# Mutating an antibody Fv against the KDP operon transcriptional regulator

The target, from the gammaproteobacterial KDP operon transcriptional regulator: MTNVLIVEDEQAIRRFLRAALEGDGLRVYEAETLQRGLLEAATRKPDLIILDLGLPDGDGNDFIRDLRQWSAIPIIVLSARSEENG

The starting Fv: VH: EVQLVESGGGVVQPGRSLRLSCAASGFTFSSYYMHWVRQAPGKGLEWVAVIFYDGSPKYYADSVKGRFTISRDNSKSTLYLQMNNLRAEDTAVYYCARDREHDPWLTLNSLGQFEYWGQGTLVTVSS VL: QSVLTQPPSVSAAPGQKVTISCSGSSSNILLLDVSWYQQLPGTAPKLLIYDNNKRPSGIPDRFSGSKSGTSATLGITGLQTGDEADYYCGTFDILKLTPVFGGGTKLTVL

This is the structural model for those sequences.
Amino acid sequence: MTNVLIVEDEQAIRRFLRAALEGDGLRVYEAETLQRGLLEAATRKPDLIILDLGLPDGDGNDFIRDLRQWSAIPIIVLSARSEENG
Amino acid sequence: EVQLVESGGGVVQPGRSLRLSCAASGFTFSSYYMHWVRQAPGKGLEWVAVIFYDGSPKYYADSVKGRFTISRDNSKSTLYLQMNNLRAEDTAVYYCARDREHDPWLTLNSLGQFEYWGQGTLVTVSS
Amino acid sequence: QSVLTQPPSVSAAPGQKVTISCSGSSSNILLLDVSWYQQLPGTAPKLLIYDNNKRPSGIPDRFSGSKSGTSATLGITGLQTGDEADYYCGTFDILKLTPVFGGGTKLTVL
């Protein structure tokens, strides 16, 4: 069973992703902050992280750098720039 | 000039094996993710496998998992596909493709945007 | 059935405009970048559009891409007989954890 960690502060986005992923039999964990995200990554050891770069507690690129000190878990980045670019 | 040249295709019986090669030139081969994509006669494109820079990680389509092995030799700028226990549904033109994106941080957002393709090599699996 | 759905065929006259749709889902097009490929008869595919709407060097601006929600669109203006080909969309799918392609669209220029 594939485990996915969603690091995203917007509840609507988390609910949407959870519903889609769980509907296909994936197990979903959530974090609302980058700090909580790093903790959940270490404790849950997910197979994939979906990461919003624009979380309120810091820069998501710092999250990636910190994670890569100890983990090769693949990451899909959610882009806030898609709102700017259309 | 970027070139990808596939070889090793042919006609084989079900249950047999083939090894495909893709000779790469005109770019730093070791800096790119490499893929195999296949196309059955008269059908659409089907992604088969990817291999990252130094040979890991590797990912496979469910249809070939456990039967096919992707590998690379960066010193020879060559990509390989070992195809075991071949079935009739594996009959296709097999393309070597270079991913547009290469990302040392293992982000998957743009994975599978195939910038360069070889001309393909035909594998026919028939009795 | 392909994860990404395209119409099987479209047609238009030389000089006209055509659009080709690619319908996906929240597991692919919504979150991830879309690419488009042209396959001329008897040849390998060629990248037309990457990152939803960007053209590689050498692709004329009469080819355009866009996406909205879970759908992507390839636009071709000023149709030429040489545009007669099969067109495929592609993206990454997070449920499969692989790249996926649409089923392809045959463009006929009449």
């Amino acid at each position: 069973m594939t485990n996915v960690l969603i690091v995203e502060d917007e509840q609507a986005i988390r609910r949407f992703l959870r519903a889609a992923l769980e509907g296909d039999g994936l197990r979903v964990y959530e974090a609302e902050t980058l700090q909580r995200g790093l903790l959940e990554a270490a404790t849950r050891k997910p197979d994939l992280i979906i990461l919003d770069l624009g979380l309120p507690d810091g820069d998501g690129n710092d999250f990636i750098r910190d994670l890569r000190q100890w983990s090769a878990i693949p990451i899909i980045v959610l882009s806030a720039r898609s709102e700017e670019n259309g | 000039e970027v070139q990808l040249v596939e070889s090793g295709g042919g006609v084989v019986q079900p249950g047999r094996s083939l090894r495909l090669s893709c000779a790469a030139s005109g770019f730093t081969f070791s800096s790119y993710y490499m893929h195999w994509v296949r196309q059955a006669p008269g059908k659409g494109l089907e992604w088969v496998a990817v291999i990252f820079y130094d040979g890991s990680p590797k990912y496979y389509a469910d249809s070939v998992k456990g039967r096919f092995t992707i590998s690379r030799d960066n010193s020879k700028s060559t990509l390989y596909l070992q195809m075991n226990n071949l079935r009739a549904e594996d009959t296709a033109v097999y393309y070597c493709a270079r991913d547009r994106e290469h990302d040392p941080w293992l982000t998957l957002n743009s994975l599978g945007q195939f910038e360069y393709w070889g001309q393909g090599t035909l594998v026919t699996v028939s009795s | 059935q392909s994860v990404l759905t395209q119409p099987p065929s479209v047609s238009a006259a030389p000089g006209q405009k055509v659009t080709i749709s690619c319908s996906g889902s929240s597991s692919n097009i919504l979150l991830l970048d879309v690419s488009w490929y042209q396959q001329l008869p008897g040849t390998a595919p060629k990248l037309l559009i990457y990152d939803n709407n960007k053209r590689p060097s050498g692709i004329p601006d009469r080819f355009s891409g866009s996406k909205s929600g879970t759908s992507a669109t390839l636009g071709i203006t000023g149709l030429q007989t040489g545009d007669e080909a099969d067109y495929y969309c592609g993206t990454f799918d997070i449920l499969k954890l692989t790249p996926v392609f649409g089923g392809g669209t045959k463009l006929t220029v009449l």

The site was largely hydrophobic. It comprised the target's helical Phe16, Leu17, Ala20, Leu21, Asp24, Ile64 and Arg68, strand residues Leu48, Ile50 and Ile75 to Val77, and loop residues Leu26, Asp47, Ala72, Pro74 and Leu78. CDR-H3 reached from Ile64 to Val77, while CDR-L1 and CDR-L3 mainly covered Phe16 to Leu26.

All structures and binding outcomes here were computed, and none was measured. Each mutant was compared with the template, the best design up to that point. Numbering is sequential along each chain; residues labelled heavy or light are the antibody's, and the rest are the target's.

## Light Ser26Val

Light Ser26Val left predicted binding about the same. Both side chains rested against Ala20 from CDR-L1, so a greasier group found no new partner. The starting design remained the template.

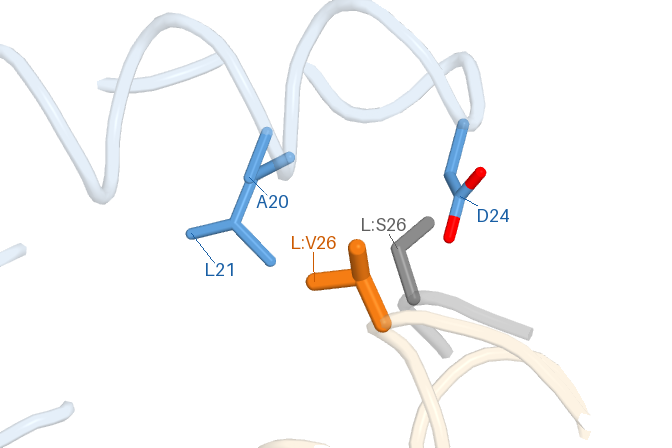
Light Ser26Val near Ala20, Leu21 and Asp24, with the old binder overlaid on the new pose (old side chain gray, new orange, target residues blue). Here and below, any dashes link polar atoms that lie close in one sampled model; the discussion ignores those that don't recur across predictions.

## Light Asn53Ser and Leu97Met

With light Asn53Ser and Leu97Met, the Fv was a better predicted binder. Light 53, in CDR-L2, made no lasting contact either way. In CDR-L3, light Leu97 had only grazed Thr2, whereas the flexible methionine packed against Pro74. That may have outweighed the loss of light Ile94's contact with Leu21 and light Leu95's with Asp24, though neither mutation was tested alone. Both entered the template.

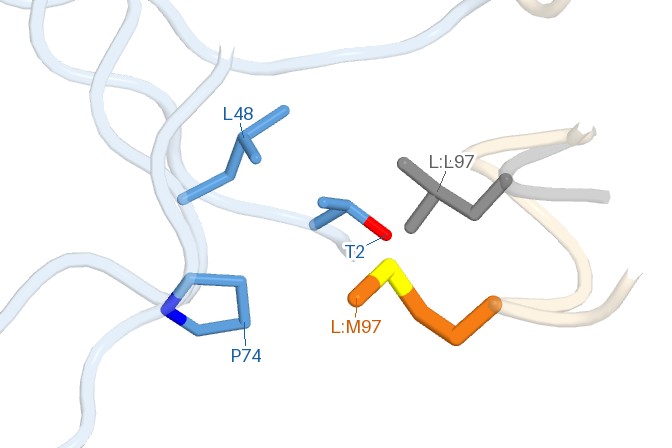
Light Leu97Met with Thr2, Leu48 and Pro74.

## Heavy Leu108Val and Asn109Asp, light Ser26Ile and Leu32Ala

Heavy Leu108Val and Asn109Asp with light Ser26Ile and Leu32Ala were predicted to bind more weakly and were dropped. Heavy Val108 kept leucine's contacts, but heavy Asp109 stopped packing on Val77, and light Ala32 fell short of Ile76. Light Ile26 reached Phe16 while giving up the hydrogen bonds that serine made to Ala20 and Asp24 in this template. Any of these losses could have contributed.

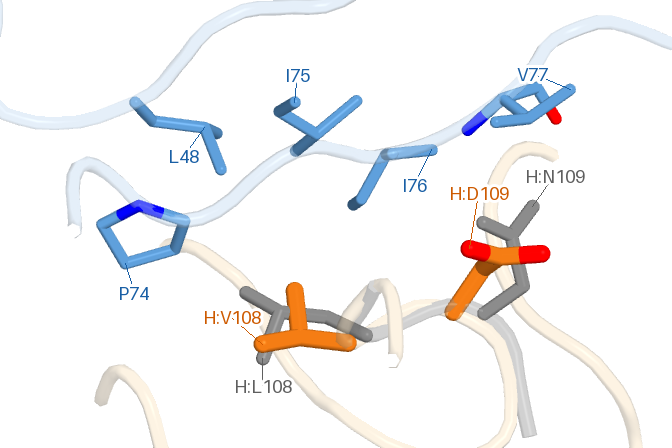
Heavy Leu108Val and Asn109Asp with Leu48 and Pro74 to Val77.

## Light Ser26Leu and Leu32Met

Light Ser26Leu plus Leu32Met gave a far poorer predicted binder. Light Met32 still met Ile76, and light Leu26 touched Phe16 and Ala20, but the hydrogen bonds from light 26 and 27 vanished and the Fv shifted on the target. The new side chains may not have fitted the earlier pose. Neither was kept.

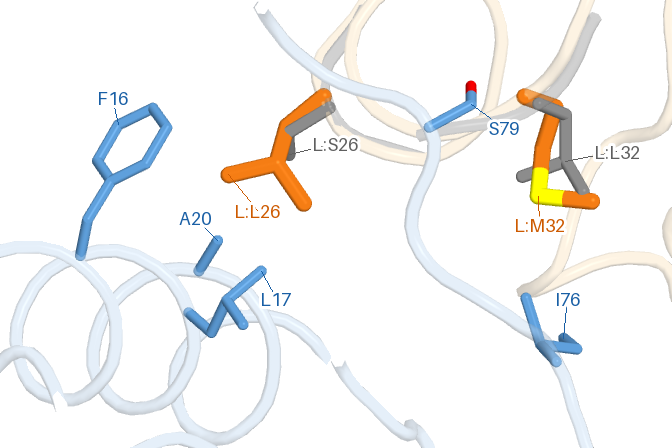
Light Ser26Leu and Leu32Met near Phe16, Leu17, Ala20, Ile76 and Ser79, with the old binder overlaid on the new pose.

## Light Leu95Ser

Predicted binding hardly changed with light Leu95Ser. The serine all but lost leucine's packing against Leu26, while light Ser25 and Ser27 gained side-chain hydrogen bonds to Asp24, perhaps an even trade. The template stayed as it was.

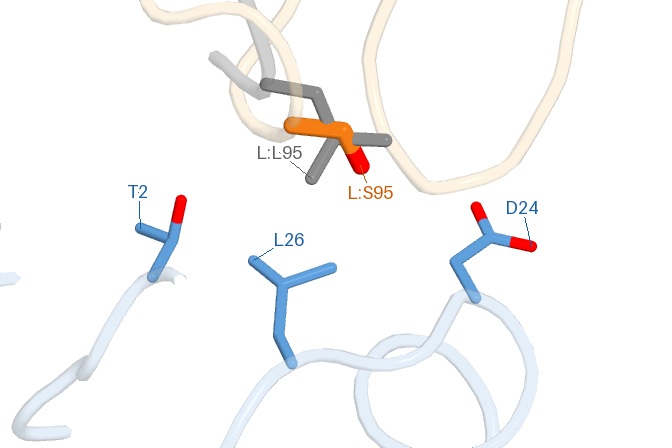
Light Leu95Ser with Thr2, Asp24 and Leu26.

## Heavy Leu108Thr and light Leu95Ile

Combining heavy Leu108Thr with light Leu95Ile made a poorer predicted binder, which was set aside. Light Ile95 still lay against Leu26. Heavy Thr108 kept the backbone pairing with Ile75 and added a side-chain hydrogen bond there, but no longer packed on Pro74 or Ile76. A small polar group may have suited this greasy patch less, though the light mutation could share the blame.

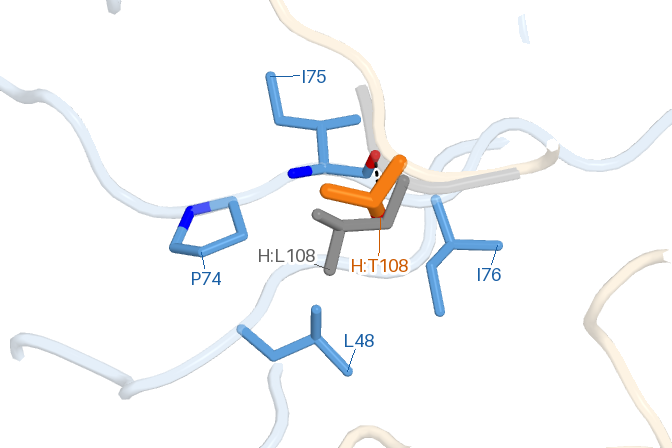
Heavy Leu108Thr with Leu48, Pro74, Ile75 and Ile76.

## Light Leu31Gly

The light Leu31Gly mutant was predicted to bind far more weakly, and no reliable pose emerged. The leucine had spanned helical Leu17 and strand residue Ile50. Glycine removes the side chain and loosens the backbone, so it probably cost CDR-L1 a hydrophobic anchor, its shape, or both. The leucine stayed.

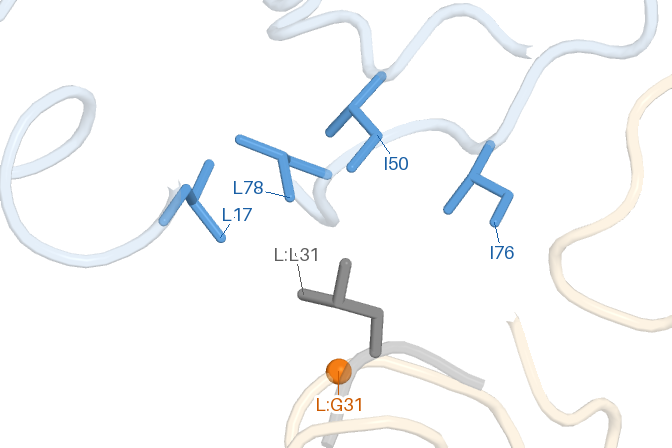
Light Leu31Gly with Leu17, Ile50, Ile76 and Leu78.

## Heavy Leu108Trp

Heavy Leu108Trp made little difference to predicted binding and was not adopted. Tryptophan lost the Ile76 contact but retained packing on Pro74 and the backbone bond to Ile75. Those two contacts apparently sufficed, and the extra bulk was tolerated without reward.

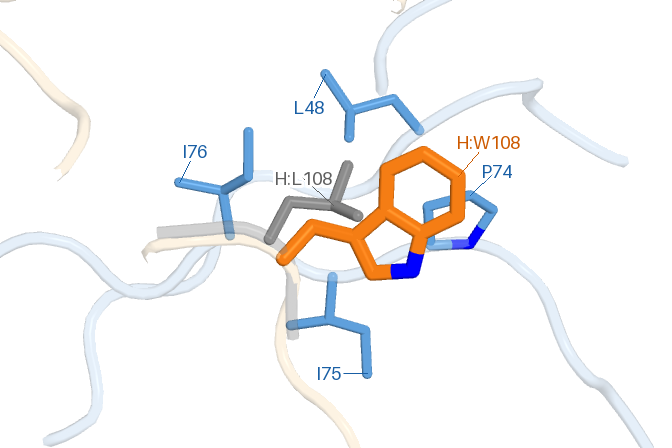
Heavy Leu108Trp with Leu48, Pro74, Ile75 and Ile76.

## Heavy Trp105Pro, Leu106Ile and Thr107Ile, light Ser27Leu

The mutant carrying heavy Trp105Pro, Leu106Ile and Thr107Ile and light Ser27Leu was predicted to bind more tightly. Heavy Pro105 gave up tryptophan's packing on Arg65 and Arg68 but still met Ile64. Heavy 106, previously just brushing the target, now packed on Ala72 and Pro74 and made backbone hydrogen bonds to Arg68 and Ile75. Heavy Ile107 added Val77 to threonine's Ile75 contact. Proline restricts a loop and isoleucine favors an extended backbone, which may have helped CDR-H3 lie along the target strand.

Light Leu27 traded a backbone hydrogen bond to Asp24 for packing on Leu21 and Asp24, while light Ser26 lost its hold on Ala20 and Asp24. No single mutation could be credited, and all four joined the template.

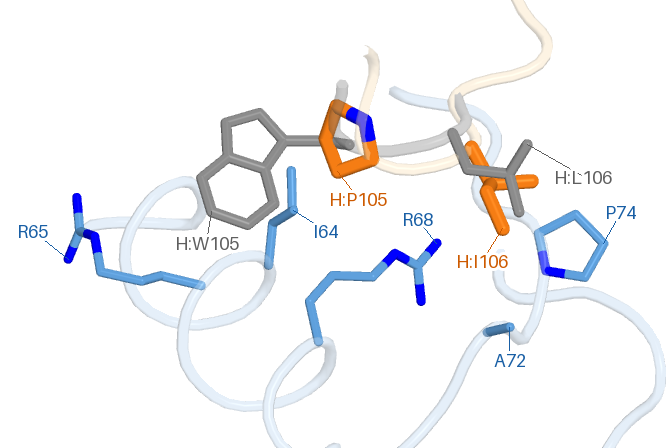
Heavy Leu106Ile and Trp105Pro with Ile64, Arg65, Arg68, Ala72 and Pro74.

## Heavy Asn109Ser

Heavy Asn109Ser was a much poorer predicted binder and was discarded. Serine still hydrogen-bonded to the Val77 backbone but no longer packed against that residue. The pose moved, and despite new contacts elsewhere, heavy Ile106 came off Ala72 and Pro74. Asparagine's reach and shape thus seemed to matter beyond the hydrogen bond itself.

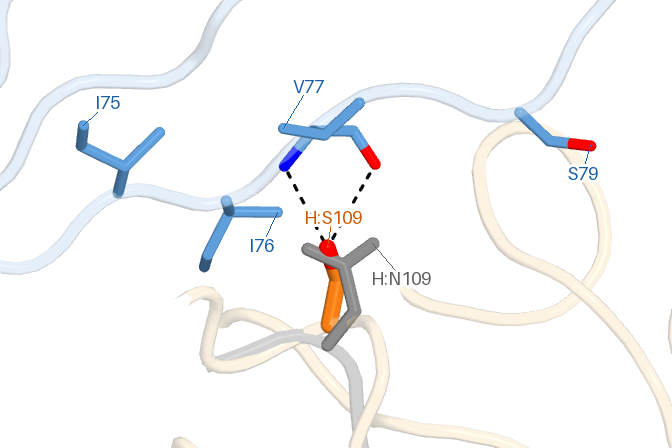
Heavy Asn109Ser with Ile75, Ile76, Val77 and Ser79.

## Light Ser26Trp

Weaker binding was predicted for light Ser26Trp, so the serine remained. Tryptophan packed against Phe16 and Ala20, which serine now only skimmed. These contacts did not explain the decline, and showed that covering more surface need not help.

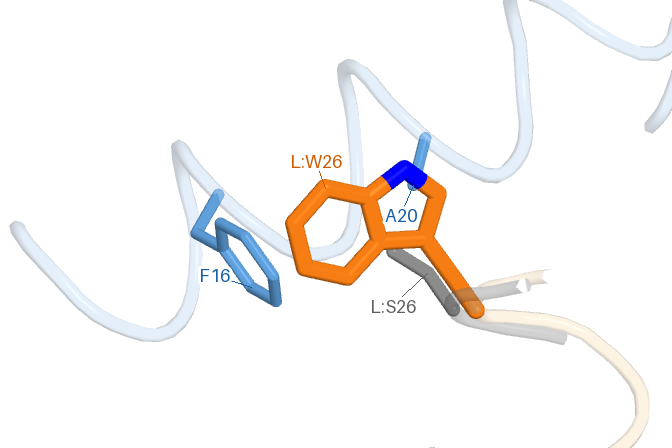
Light Ser26Trp with Phe16 and Ala20.

## Light Leu95Ser

Made on the current template, light Leu95Ser was a better predicted binder and was carried forward. Leucine had merely leaned on Asp24; serine kept that contact and hydrogen-bonded to it, as suits a hydroxyl beside a carboxylate. Light Leu27 also gained Ala20, and light Met97 gained Leu48. The mutation had been neutral earlier, when CDR-L1 serines bonded to Asp24, so its value apparently depended on its neighbors.

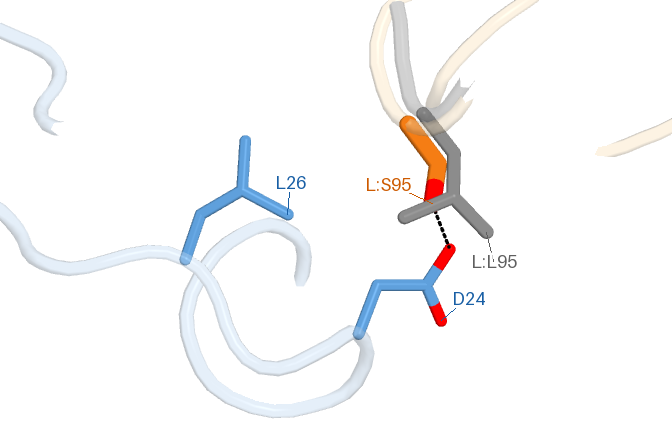
Light Leu95Ser with Asp24 and Leu26.

## Heavy Ile106Phe and Asn109Asp, light Leu27Ser and Met97Leu

Heavy Ile106Phe and Asn109Asp with light Leu27Ser and Met97Leu yielded a far poorer predicted binder. Heavy Phe106 lay on Arg68, losing Ala72, Pro74 and the Ile75 backbone bond, and heavy Asp109 lost the hydrogen bond to Val77. Light Leu97 still met Leu48. Light Ser27 swapped its helix packing for hydrogen bonds to Asp24, which light Ser95 released. Both the strand and helix contacts had suffered, and none of the mutations was kept.

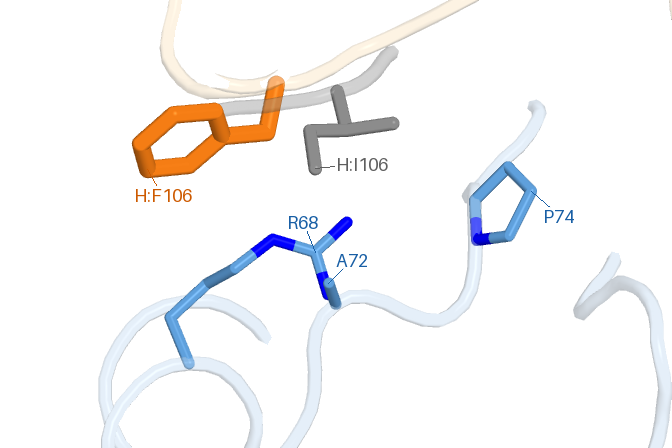
Heavy Ile106Phe with Arg68, Ala72 and Pro74.

## Heavy Ile106Met and Asn109Phe, light Ser26Ile and Leu27Glu

Together, heavy Ile106Met and Asn109Phe and light Ser26Ile and Leu27Glu were predicted to bind much more weakly, with no dependable pose to interpret. Phenylalanine cannot supply asparagine's side-chain hydrogen bond to Val77, and glutamate would bring negative charge beside Asp24 and Leu21. These were plausible but unproven causes. The template was unchanged.

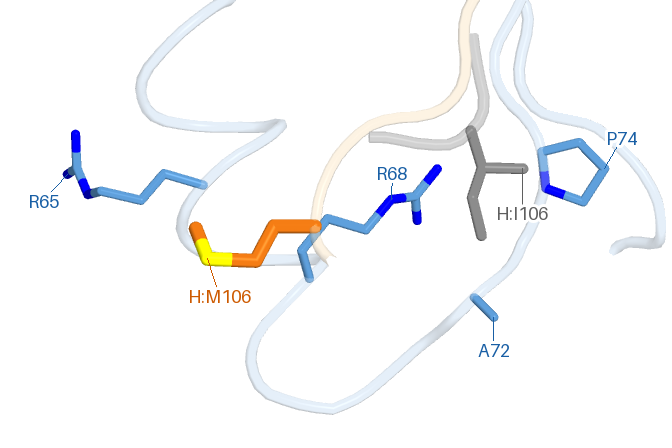
Heavy Ile106Met near Arg65, Arg68, Ala72 and Pro74, with the mutant overlaid on the earlier design's pose.

## Light Ser26Tyr and Ile94Val

The light Ser26Tyr and Ile94Val mutant was a poorer predicted binder and went no further. Tyrosine covered Phe16 and Ala20, as tryptophan had, while the shorter valine kept only a glancing contact with Ile76. Either the added bulk or the lost packing could have been responsible.

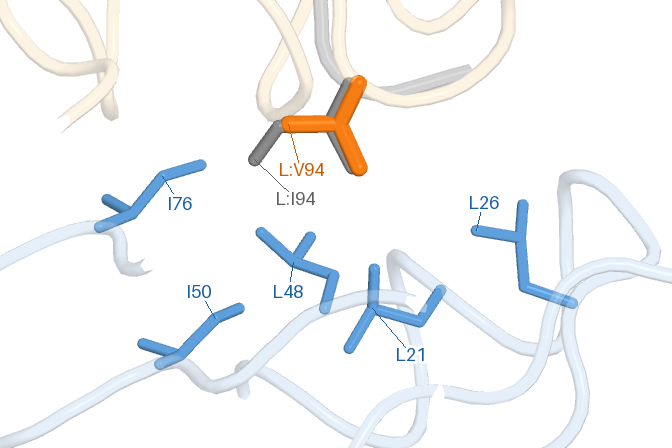
Light Ile94Val with Leu21, Leu26, Leu48, Ile50 and Ile76.

## Light Leu27Met

Light Leu27Met was predicted to bind more weakly, and leucine was retained. Both packed on Ala20, Leu21 and Asp24, so the contacts offered no explanation. Methionine's more flexible chain may have cost more to hold in place.

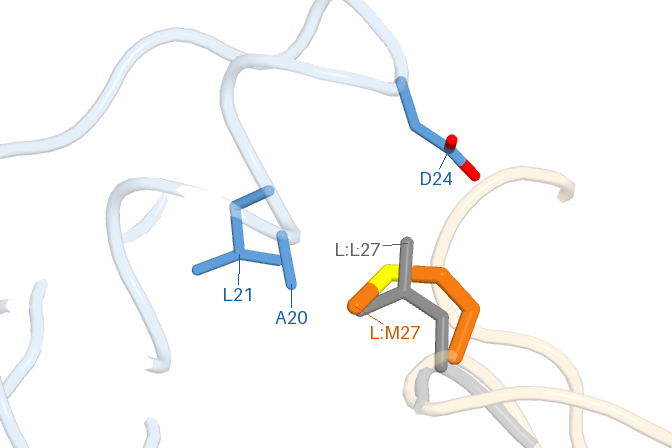
Light Leu27Met with Ala20, Leu21 and Asp24.

## Heavy Pro105Ala and Ile107Val, light Leu32Ser and Ser95Leu

Heavy Pro105Ala and Ile107Val with light Leu32Ser and Ser95Leu made a much poorer predicted binder, which could not be placed reliably and was dropped. The mutations shrank side chains that had packed on Ile64 and on Ile75 to Val77, and removed the hydroxyl bonded to Asp24. Their individual effects could not be separated.

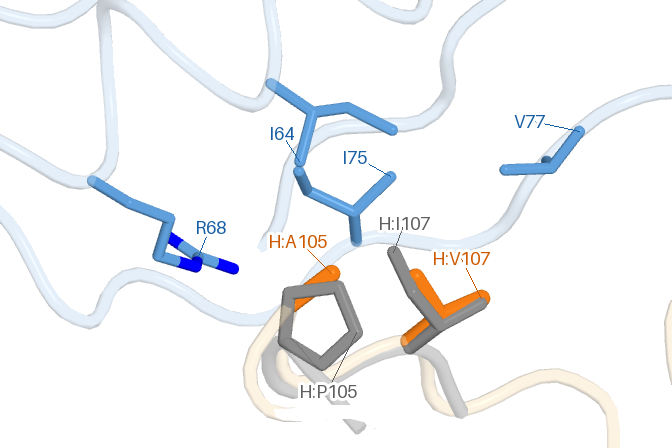
Heavy Ile107Val and Pro105Ala with Ile64, Arg68, Ile75 and Val77.

## The resulting design

The best design overall was: VH: EVQLVESGGGVVQPGRSLRLSCAASGFTFSSYYMHWVRQAPGKGLEWVAVIFYDGSPKYYADSVKGRFTISRDNSKSTLYLQMNNLRAEDTAVYYCARDREHDPPIILNSLGQFEYWGQGTLVTVSS VL: QSVLTQPPSVSAAPGQKVTISCSGSSLNILLLDVSWYQQLPGTAPKLLIYDNSKRPSGIPDRFSGSKSGTSATLGITGLQTGDEADYYCGTFDISKMTPVFGGGTKLTVL

It carried heavy Trp105Pro, Leu106Ile and Thr107Ile and light Ser27Leu, Asn53Ser, Leu95Ser and Leu97Met. It was predicted to bind far more tightly than the starting Fv, with a confidently modelled interface.

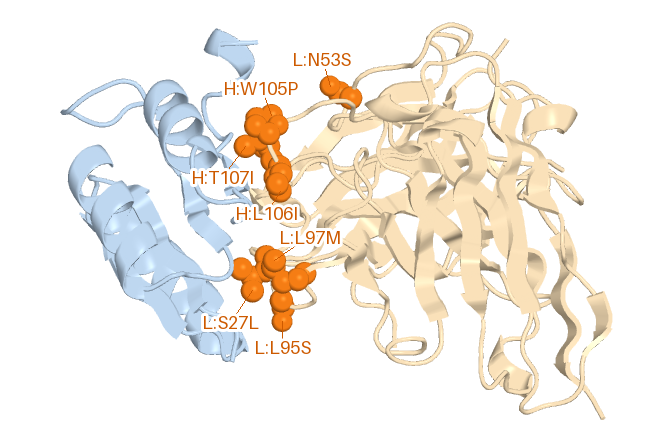
The final complex, with the target pale blue, the binder pale orange and side chains that differ from the start as orange spheres.

## What this target wants from a binder

The predictions favored a CDR-H3 lying along the target's Ile75 to Val77 strand. Heavy Pro105 met Ile64, and aliphatic side chains at heavy 106 to 108 covered Ala72 and Pro74 to Val77, with backbone bonds to Arg68 and Ile75. Heavy 108 also accepted tryptophan, but heavy 109 was best as asparagine, which both packed on Val77 and bonded to its backbone.

In the light chain, they favored leucines at 27, 30 and 31 against the helix bearing Phe16, Leu17 and Leu21, with light Leu32 and Ile94 on Ile76 and light Met97 on Leu48. Asp24 suited a small hydrogen-bond donor, here light Ser95, once light Leu27 and the remodelled CDR-H3 were in place.

They argued against stripping the side chain from light 31, shortening heavy 109, swapping light Leu27 for methionine, or putting a bulky residue at light 26. Every mutant that trimmed light 32 or 94 or introduced an acidic residue also fared worse, though always alongside other mutations.